An aspartate near the end of a helix offers a binder both an acidic side chain and an exposed backbone carbonyl. It belongs to our target, a P-II family nitrogen regulator from Nitrososphaerota, at a site formed by two helical stretches and a short loop.

Target sequence: MLKIEAIIRSSMLQDIQAILAKNGIPTFSVYQVQITGVHKAHKSLRYKTSDFIPKSKIEILCPDNAGDEIVKIIQDTARTGEKGDGIVYVYNINKLVKIRNGDVGEKALS

Starting antibody Fv: VH: QVQLVQSGAEVKKPGASVKVSCKAFGYTLTEYVLHWVRQAPGQGLEWVGWIKPKHDIANYAQKFQGRVTMTRDTSISTAYMELSRLRSDDTAVYYCARDAYIGSGFDIWGQGTMVTVSS VL: DIQMTQSPSSVSASVGDRVTIACRASESIFKFLNWYQQRPGKAPQLLIYAASRLQSGVPSRFSGSGSGTDFTLTINSLQPEDFATYYCQQGYDYPLTFGGGTKLEIK

Backbone model:
Amino acid sequence: MLKIEAIIRSSMLQDIQAILAKNGIPTFSVYQVQITGVHKAHKSLRYKTSDFIPKSKIEILCPDNAGDEIVKIIQDTARTGEKGDGIVYVYNINKLVKIRNGDVGEKALS
Amino acid sequence: QVQLVQSGAEVKKPGASVKVSCKAFGYTLTEYVLHWVRQAPGQGLEWVGWIKPKHDIANYAQKFQGRVTMTRDTSISTAYMELSRLRSDDTAVYYCARDAYIGSGFDIWGQGTMVTVSS
Amino acid sequence: DIQMTQSPSSVSASVGDRVTIACRASESIFKFLNWYQQRPGKAPQLLIYAASRLQSGVPSRFSGSGSGTDFTLTINSLQPEDFATYYCQQGYDYPLTFGGGTKLEIK
Repeated sequence: MLKIEAIIRSSMLQDIQAILAKNGIPTFSVYQVQITGVHKAHKSLRYKTSDFIPKSKIEILCPDNAGDEIVKIIQDTARTGEKGDGIVYVYNINKLVKIRNGDVGEKALS
Repeated sequence: QVQLVQSGAEVKKPGASVKVSCKAFGYTLTEYVLHWVRQAPGQGLEWVGWIKPKHDIANYAQKFQGRVTMTRDTSISTAYMELSRLRSDDTAVYYCARDAYIGSGFDIWGQGTMVTVSS
Repeated sequence: DIQMTQSPSSVSASVGDRVTIACRASESIFKFLNWYQQRPGKAPQLLIYAASRLQSGVPSRFSGSGSGTDFTLTINSLQPEDFATYYCQQGYDYPLTFGGGTKLEIK
């Protein structure tokens, strides 16, 4: 089992949602985050200051064999080619349990 | 019916520019990636680049960088490819093609536009 | 750039035959491999995407297999409308690249 996380431009979120749904991936979590950026705040400062930049974070649970396709969908859909496009990363999940009925692993996703 | 309809054939002299149009019917232009692919007479297929019409973002193969521009007008569901400083080896059929996400498979193609570059 | 090598460049076959076309990528493209059919004077048409998934409306006599670098298109029980040129295409990385094509001719 995999957990896929991505931090993307919020403006790309609906595109990703639509493409994932078209590809049979109906269930994922979304929330807003802020990330640090490097910004020159004042001419008199001898070091850089940072701003917080709002982004959207996506979390997806999937079987191992779906991971590569989901990563490519997120990457290609969110891509503009400019700085700030974001990142996508993948975790292994050791245990996944459906709270309602106790299904484990891939069954817990249905 | 989903289809892509391209502008007619063009004959150009070396050094000129050509602008090919691609109009979408039966689907929302901004929901898909649009690619441009060319095929020289008797040759294979060559990818030129893509546009994401929703955000007006384009990416070009390095071979065409600086000579190609891909644009769109979403109010008339139409995309464009303009190729400048034409040379004889730009003679080809130019296709537009729809893709759900980049490289997932071009499921709808335009009929093609023959561009002939001759002196 | 990812080079796509198709073999053979041409095949002569009869109606009812089984034909196999190979496509090799110069580096791993996982399953991001598409197959197209192009009839003379026509635009290409998508047959297979994601290496093995059949496009809607494509006859079941077409099948695709492979992953990584080595891929195969198979046509079972060849029909008269199948005489065309076939292209593979990697959809994994920029620039998107096509194989050189395989021309399937009637014997």

Every structure and outcome here is computed, and none has been checked by experiment. Binder residues carry H: or L: for the heavy or light chain, while target residues have no prefix. Numbering runs sequentially along each chain and follows no antibody scheme. Each trial ranks a variant against the reference, the best design up to that point.

## Trial 1: H:Ile57

Problem: What follows from changing H:Ile57 to Leu, its isomer, in CDR-H2?

Solution: Predicted affinity falls, so isoleucine stays. It rests against Thr80 in the target's loop, whereas the leucine variant cannot be placed reliably. Since the two are the same size, the position of the branch probably matters.

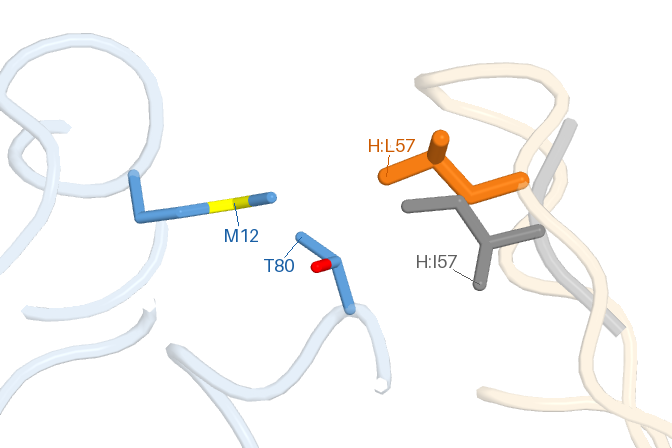
H:Ile57 to Leu beside Met12 and Thr80, with the old side chain gray, the new one orange and target residues blue. Each close-up shows one of several predicted models, with close polar atoms joined by dashes; the text goes by what most predictions agree on, which may be fewer bonds.

## Trial 2: H:Lys52

Problem: How does the design respond to H:Lys52 to Gln, also in CDR-H2?

Solution: The modelled interface deteriorates sharply, and the change is dropped. Lysine donates hydrogen bonds to the backbone of Asp76, Thr77 and Arg79, where a helix ends. Carbonyls at such an end suit a positive charge, which may explain why the variant with shorter, neutral glutamine has no dependable binding geometry.

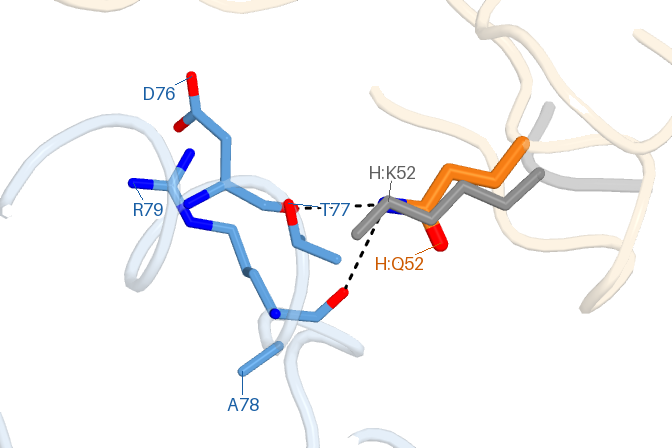
H:Lys52 to Gln, with Asp76, Thr77, Ala78 and Arg79.

## Trial 3: H:Ala100

Problem: What does a larger side chain do in CDR-H3, with H:Ala100 to Leu?

Solution: The change is predicted to be beneficial, and this variant becomes the reference. Alanine only grazes Ile19, while leucine lies against both Ile19 and Lys22. Its extra reach plausibly buries nonpolar surface, including the hydrocarbon stem of the lysine.

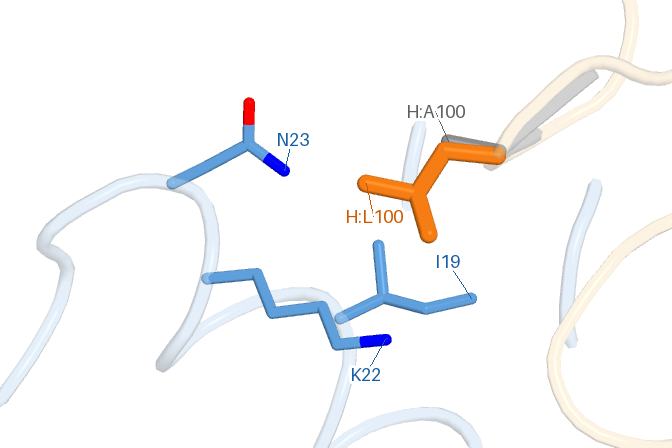
H:Ala100 to Leu near Ile19, Lys22 and Asn23.

## Trial 4: Heavy-chain aromatics

Problem: What if we combine H:Tyr32 to Trp in CDR-H1 with H:Lys52 to Trp and H:His55 to Tyr in CDR-H2?

Solution: We expect a much weaker binder and keep none of them. In the reference, H:Tyr32 brushes Lys22, H:Lys52 bonds to the helix end, and H:His55 touches Met12 while hydrogen bonding to Asp15. The variant's placement is uncertain. Given trial 2, losing the lysine could suffice, but the effects are not separated.

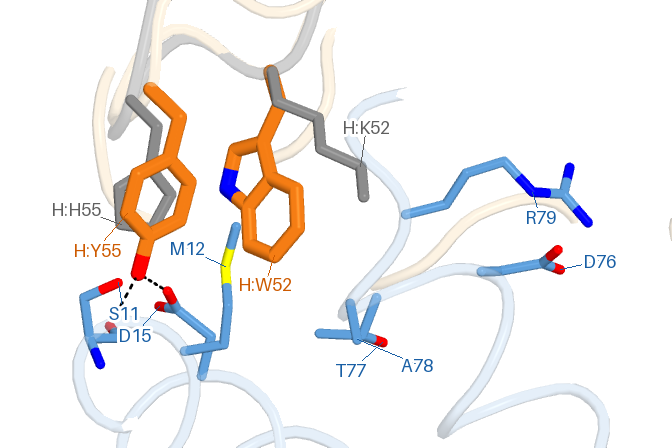
H:His55 to Tyr and H:Lys52 to Trp, with target residues including Met12, Asp15, Asp76 and Arg79.

## Trial 5: L:Tyr94

Problem: What comes of trading a ring for a branched chain, L:Tyr94 to Ile, in CDR-L3?

Solution: The change is predicted to be neutral, and the reference keeps tyrosine. Both side chains lean on Arg79, suggesting that this contact needs nonpolar surface without requiring a ring.

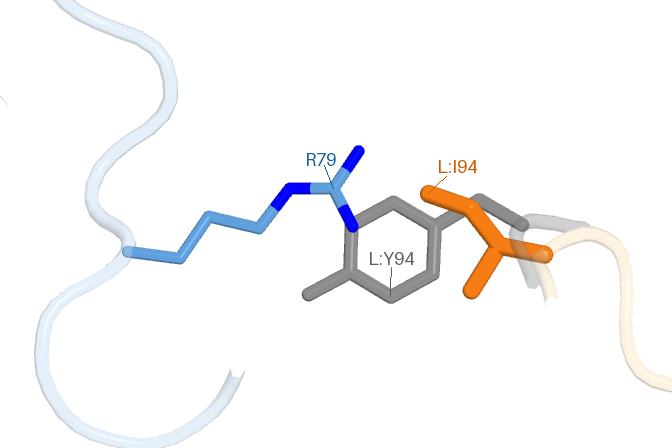
L:Tyr94 to Ile beside Arg79.

## Trial 6: Changes across three loops

Problem: How do H:Leu29 to Phe in CDR-H1, H:Gly103 to Ser in CDR-H3 and L:Tyr92 to Trp in CDR-L3 fare together?

Solution: Predicted affinity falls steeply, and the reference stands. Neither heavy-chain residue has a consistent target contact beforehand, while L:Tyr92 hydrogen bonds to Lys72 through its own backbone. Each change adds bulk and might distort a loop, but without a trustworthy model of the variant, the contacts identify no cause.

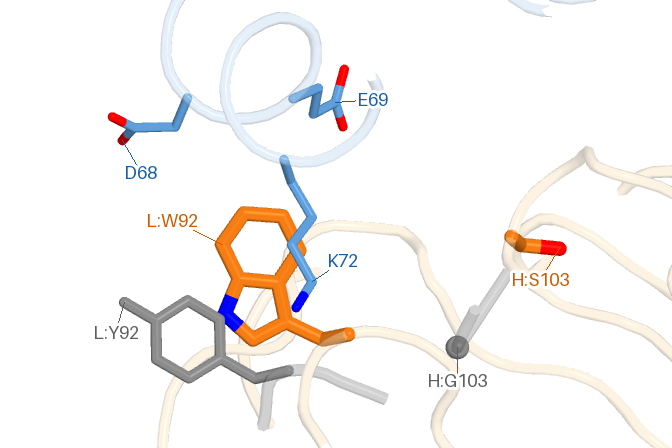
L:Tyr92 to Trp and H:Gly103 to Ser, with Asp68, Glu69 and Lys72.

## Trial 7: H:Glu31

Problem: What happens when an acid in CDR-H1 is shortened, H:Glu31 to Asp?

Solution: Predicted affinity stays about level, and glutamate is retained. It forms a salt bridge with Lys22, whereas aspartate makes no lasting target contact. The bridge seems to contribute little, as is common when water competes for the charges.

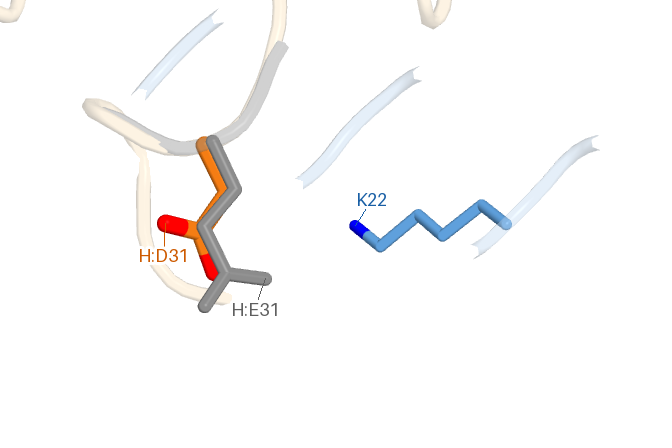
H:Glu31 to Asp near Lys22.

## Trial 8: L:Phe32

Problem: Where does swapping one ring for another, L:Phe32 to His in CDR-L1, leave the design?

Solution: The modelled interaction gets far weaker, so phenylalanine remains. Its ring lies against Asp68 and Lys72, and the histidine variant finds no convincing position on the target. Even charged residues have nonpolar carbons, which a smaller, more polar ring may cover poorly.

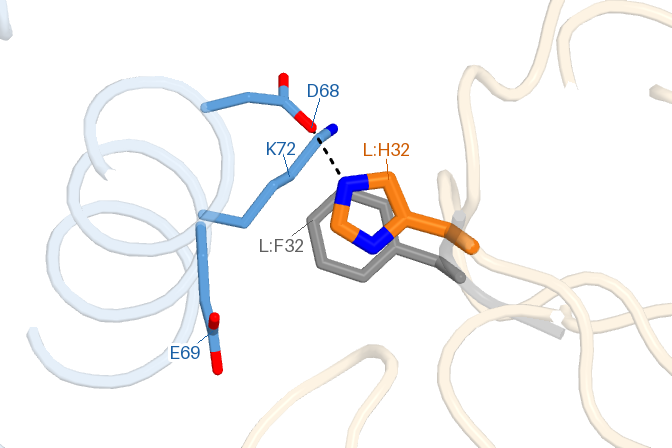
L:Phe32 to His, with Asp68, Glu69 and Lys72.

## Trial 9: CDR-H2 and CDR-H3

Problem: What is the joint effect of H:His55 to Ser, H:Tyr101 to Trp and H:Ile102 to Asp?

Solution: The set is predicted to be strongly deleterious and is discarded. In the reference, H:His55 meets Met12 and Asp15, H:Tyr101 hydrogen bonds to Glu69 and covers Lys72 and Ile73, and H:Ile102 rests on Asp76. The new contacts cannot be assigned reliably. An aspartate next to Asp76 could be repelled, although either accompanying change might also do harm.

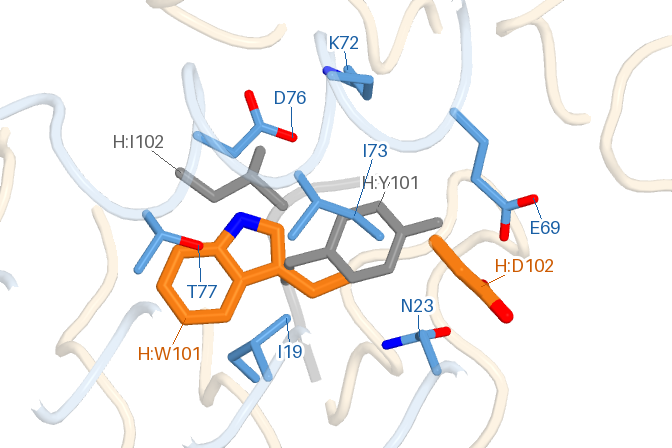
H:Tyr101 to Trp and H:Ile102 to Asp, with target residues including Glu69, Lys72, Ile73 and Asp76.

## Trial 10: H:Leu100

Problem: What does moving a branch point do in CDR-H3, with H:Leu100 to Ile?

Solution: This variant is expected to be a weaker binder, and leucine stays. Leucine's fit against Ile19 and Lys22 gives way to an uncertain arrangement. With alanine also ranking below leucine, the position appears to prefer bulk that branches farther from the backbone.

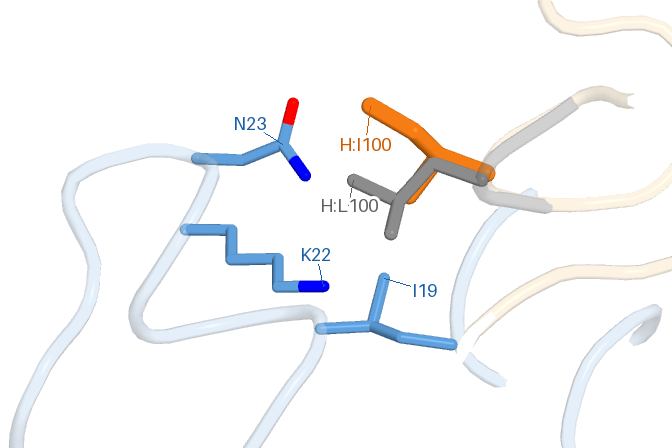
H:Leu100 to Ile near Ile19, Lys22 and Asn23.

## Trial 11: Charge at H:Lys52

Problem: How does a charge reversal in CDR-H2, H:Lys52 to Asp, turn out?

Solution: Predicted affinity falls a long way, and lysine is kept. Aspartate cannot ordinarily donate the hydrogen bonds that lysine makes to the backbone of Asp76, Thr77 and Arg79, and no well-defined complex emerges. Every replacement tried here is consistent with a need for a long, positive donor.

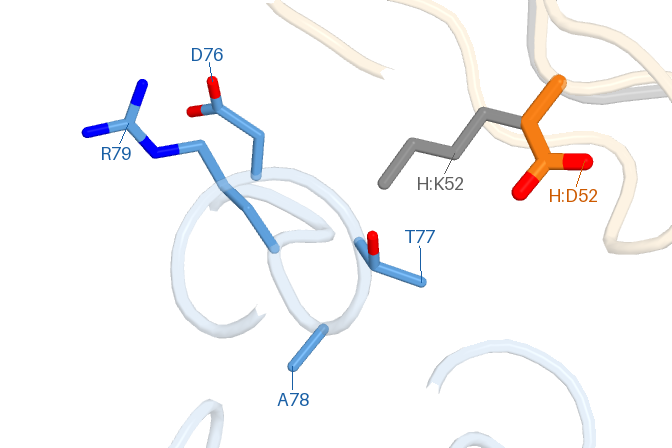
H:Lys52 to Asp laid onto the reference's pose, with Asp76, Thr77, Ala78 and Arg79.

## Trial 12: The hydroxyl of L:Tyr94

Problem: What results from removing a hydroxyl in CDR-L3, L:Tyr94 to Phe?

Solution: The modelled interaction is about as strong as before, leaving the reference unchanged. Phenylalanine sits against Arg79 just as tyrosine and isoleucine do, so the hydroxyl looks dispensable.

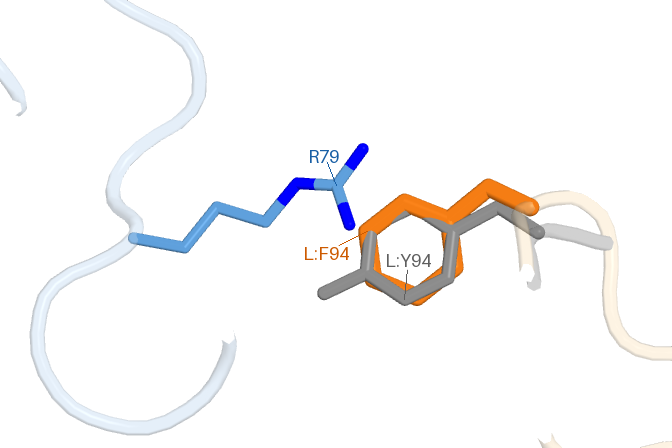
L:Tyr94 to Phe beside Arg79.

## Trial 13: Light-chain aromatics

Problem: What if hydroxyls are redistributed through L:Phe32 to Tyr, L:Tyr92 to Phe and L:Tyr94 to Phe?

Solution: The modelled interface deteriorates badly, and nothing is carried forward. Beforehand, L:Phe32 contacts Asp68 and Lys72, the backbone of L:Tyr92 bonds to Lys72, and L:Tyr94 meets Arg79. Afterward, the binding arrangement is unresolved. Because L:Tyr94 to Phe is neutral alone, suspicion falls on the other two changes or on the combination.

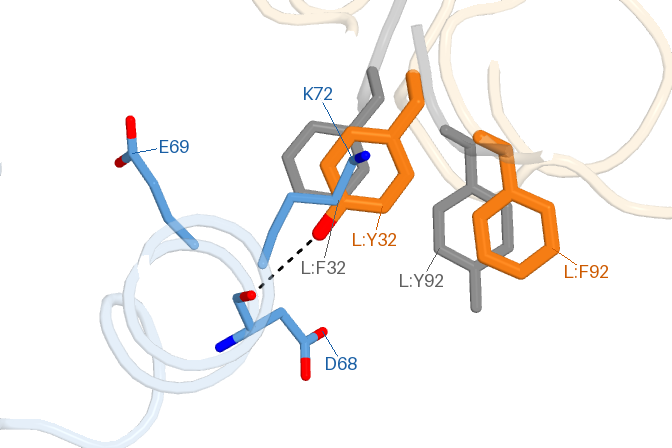
L:Phe32 to Tyr and L:Tyr92 to Phe, with Asp68, Glu69 and Lys72.

## Trial 14: L:Phe30

Problem: What follows when a ring in CDR-L1 gives way to a charge, L:Phe30 to Lys?

Solution: Predicted affinity rises, making this the new reference. Phenylalanine hardly reaches Asp68, whereas lysine lies along it and forms a salt bridge. A flexible, polar partner seems better suited to this acid.

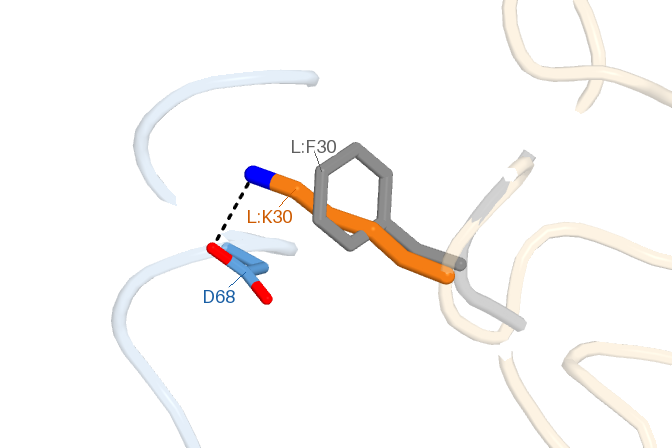
L:Phe30 to Lys beside Asp68.

## Trial 15: Changes on both chains

Problem: How do H:Asp99 to Thr in CDR-H3, L:Lys30 to Ser in CDR-L1 and L:Tyr94 to Ile in CDR-L3 perform together?

Solution: The modelled interface improves greatly, and all three enter the reference. Neither H:Asp99 nor its replacement touches the target consistently. L:Ser30 hydrogen bonds to Asp68 in place of lysine's packing and salt bridge, and L:Ile94 maintains the contact with Arg79.

Elsewhere, H:Trp50 now meets Thr80, H:Tyr101 settles against Asp76, and the backbone of H:Ile102 exchanges a hydrogen bond to Lys72 for one to Asp76. This suggests that CDR-H3 seats differently, but no single change can take the credit. Only L:Tyr94 to Ile has been tried alone, with a neutral result on an earlier reference.

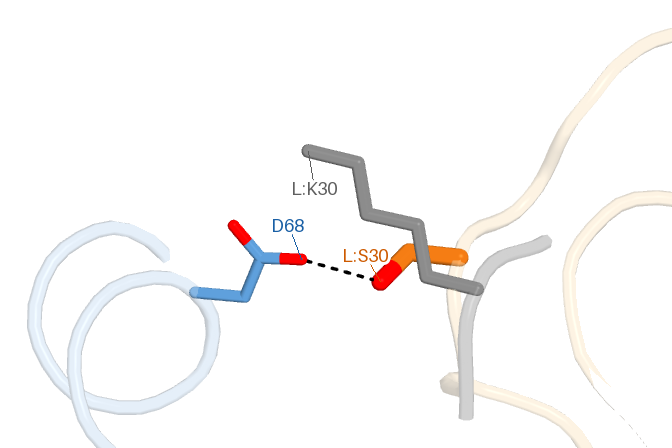
L:Lys30 to Ser beside Asp68.

## What the target asks of a binder

The best design overall comes from trial 15 and is expected to be a far stronger binder than the start. It carries H:Asp99 to Thr, H:Ala100 to Leu, L:Phe30 to Ser and L:Tyr94 to Ile.

Final sequence: VH: QVQLVQSGAEVKKPGASVKVSCKAFGYTLTEYVLHWVRQAPGQGLEWVGWIKPKHDIANYAQKFQGRVTMTRDTSISTAYMELSRLRSDDTAVYYCARTLYIGSGFDIWGQGTMVTVSS VL: DIQMTQSPSSVSASVGDRVTIACRASESISKFLNWYQQRPGKAPQLLIYAASRLQSGVPSRFSGSGSGTDFTLTINSLQPEDFATYYCQQGYDIPLTFGGGTKLEIK

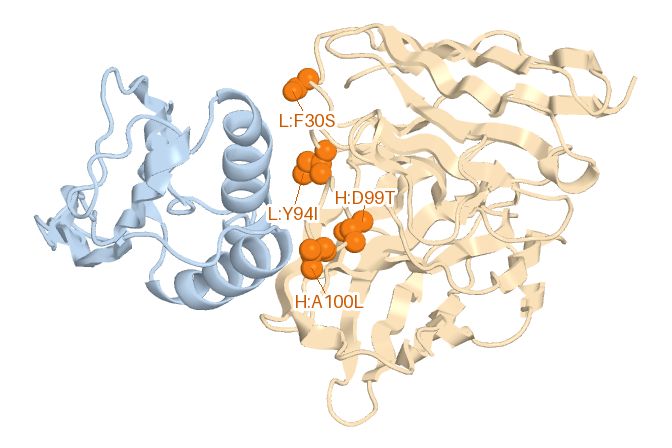
The whole final complex, with the target pale blue, the binder pale orange and side chains that differ from the start as orange spheres.

The predictions favor a long, positive donor, H:Lys52, at the helix end around Asp76, which the backbones of H:Ile102 and H:Gly103 also engage. They favor particular nonpolar shapes too: H:Leu100 against Ile19 and Lys22, H:Ile57 against Thr80, and L:Phe32 across Asp68, Glu69 and Lys72. H:His55, H:Tyr101 and H:Ile102 add close contacts, though they are varied only in groups.

Opposite Asp68, the preferred designs have a polar partner, either L:Lys30 or, in the company of H:Thr99 and L:Ile94, L:Ser30. There is latitude against Arg79, where L:Tyr94, L:Phe94 and L:Ile94 rank alike, and the salt bridge from H:Glu31 appears optional.

The predictions argue against replacing H:Lys52, changing L:Phe32 to His, or treating leucine and isoleucine as interchangeable at H:Ile57 and H:Leu100.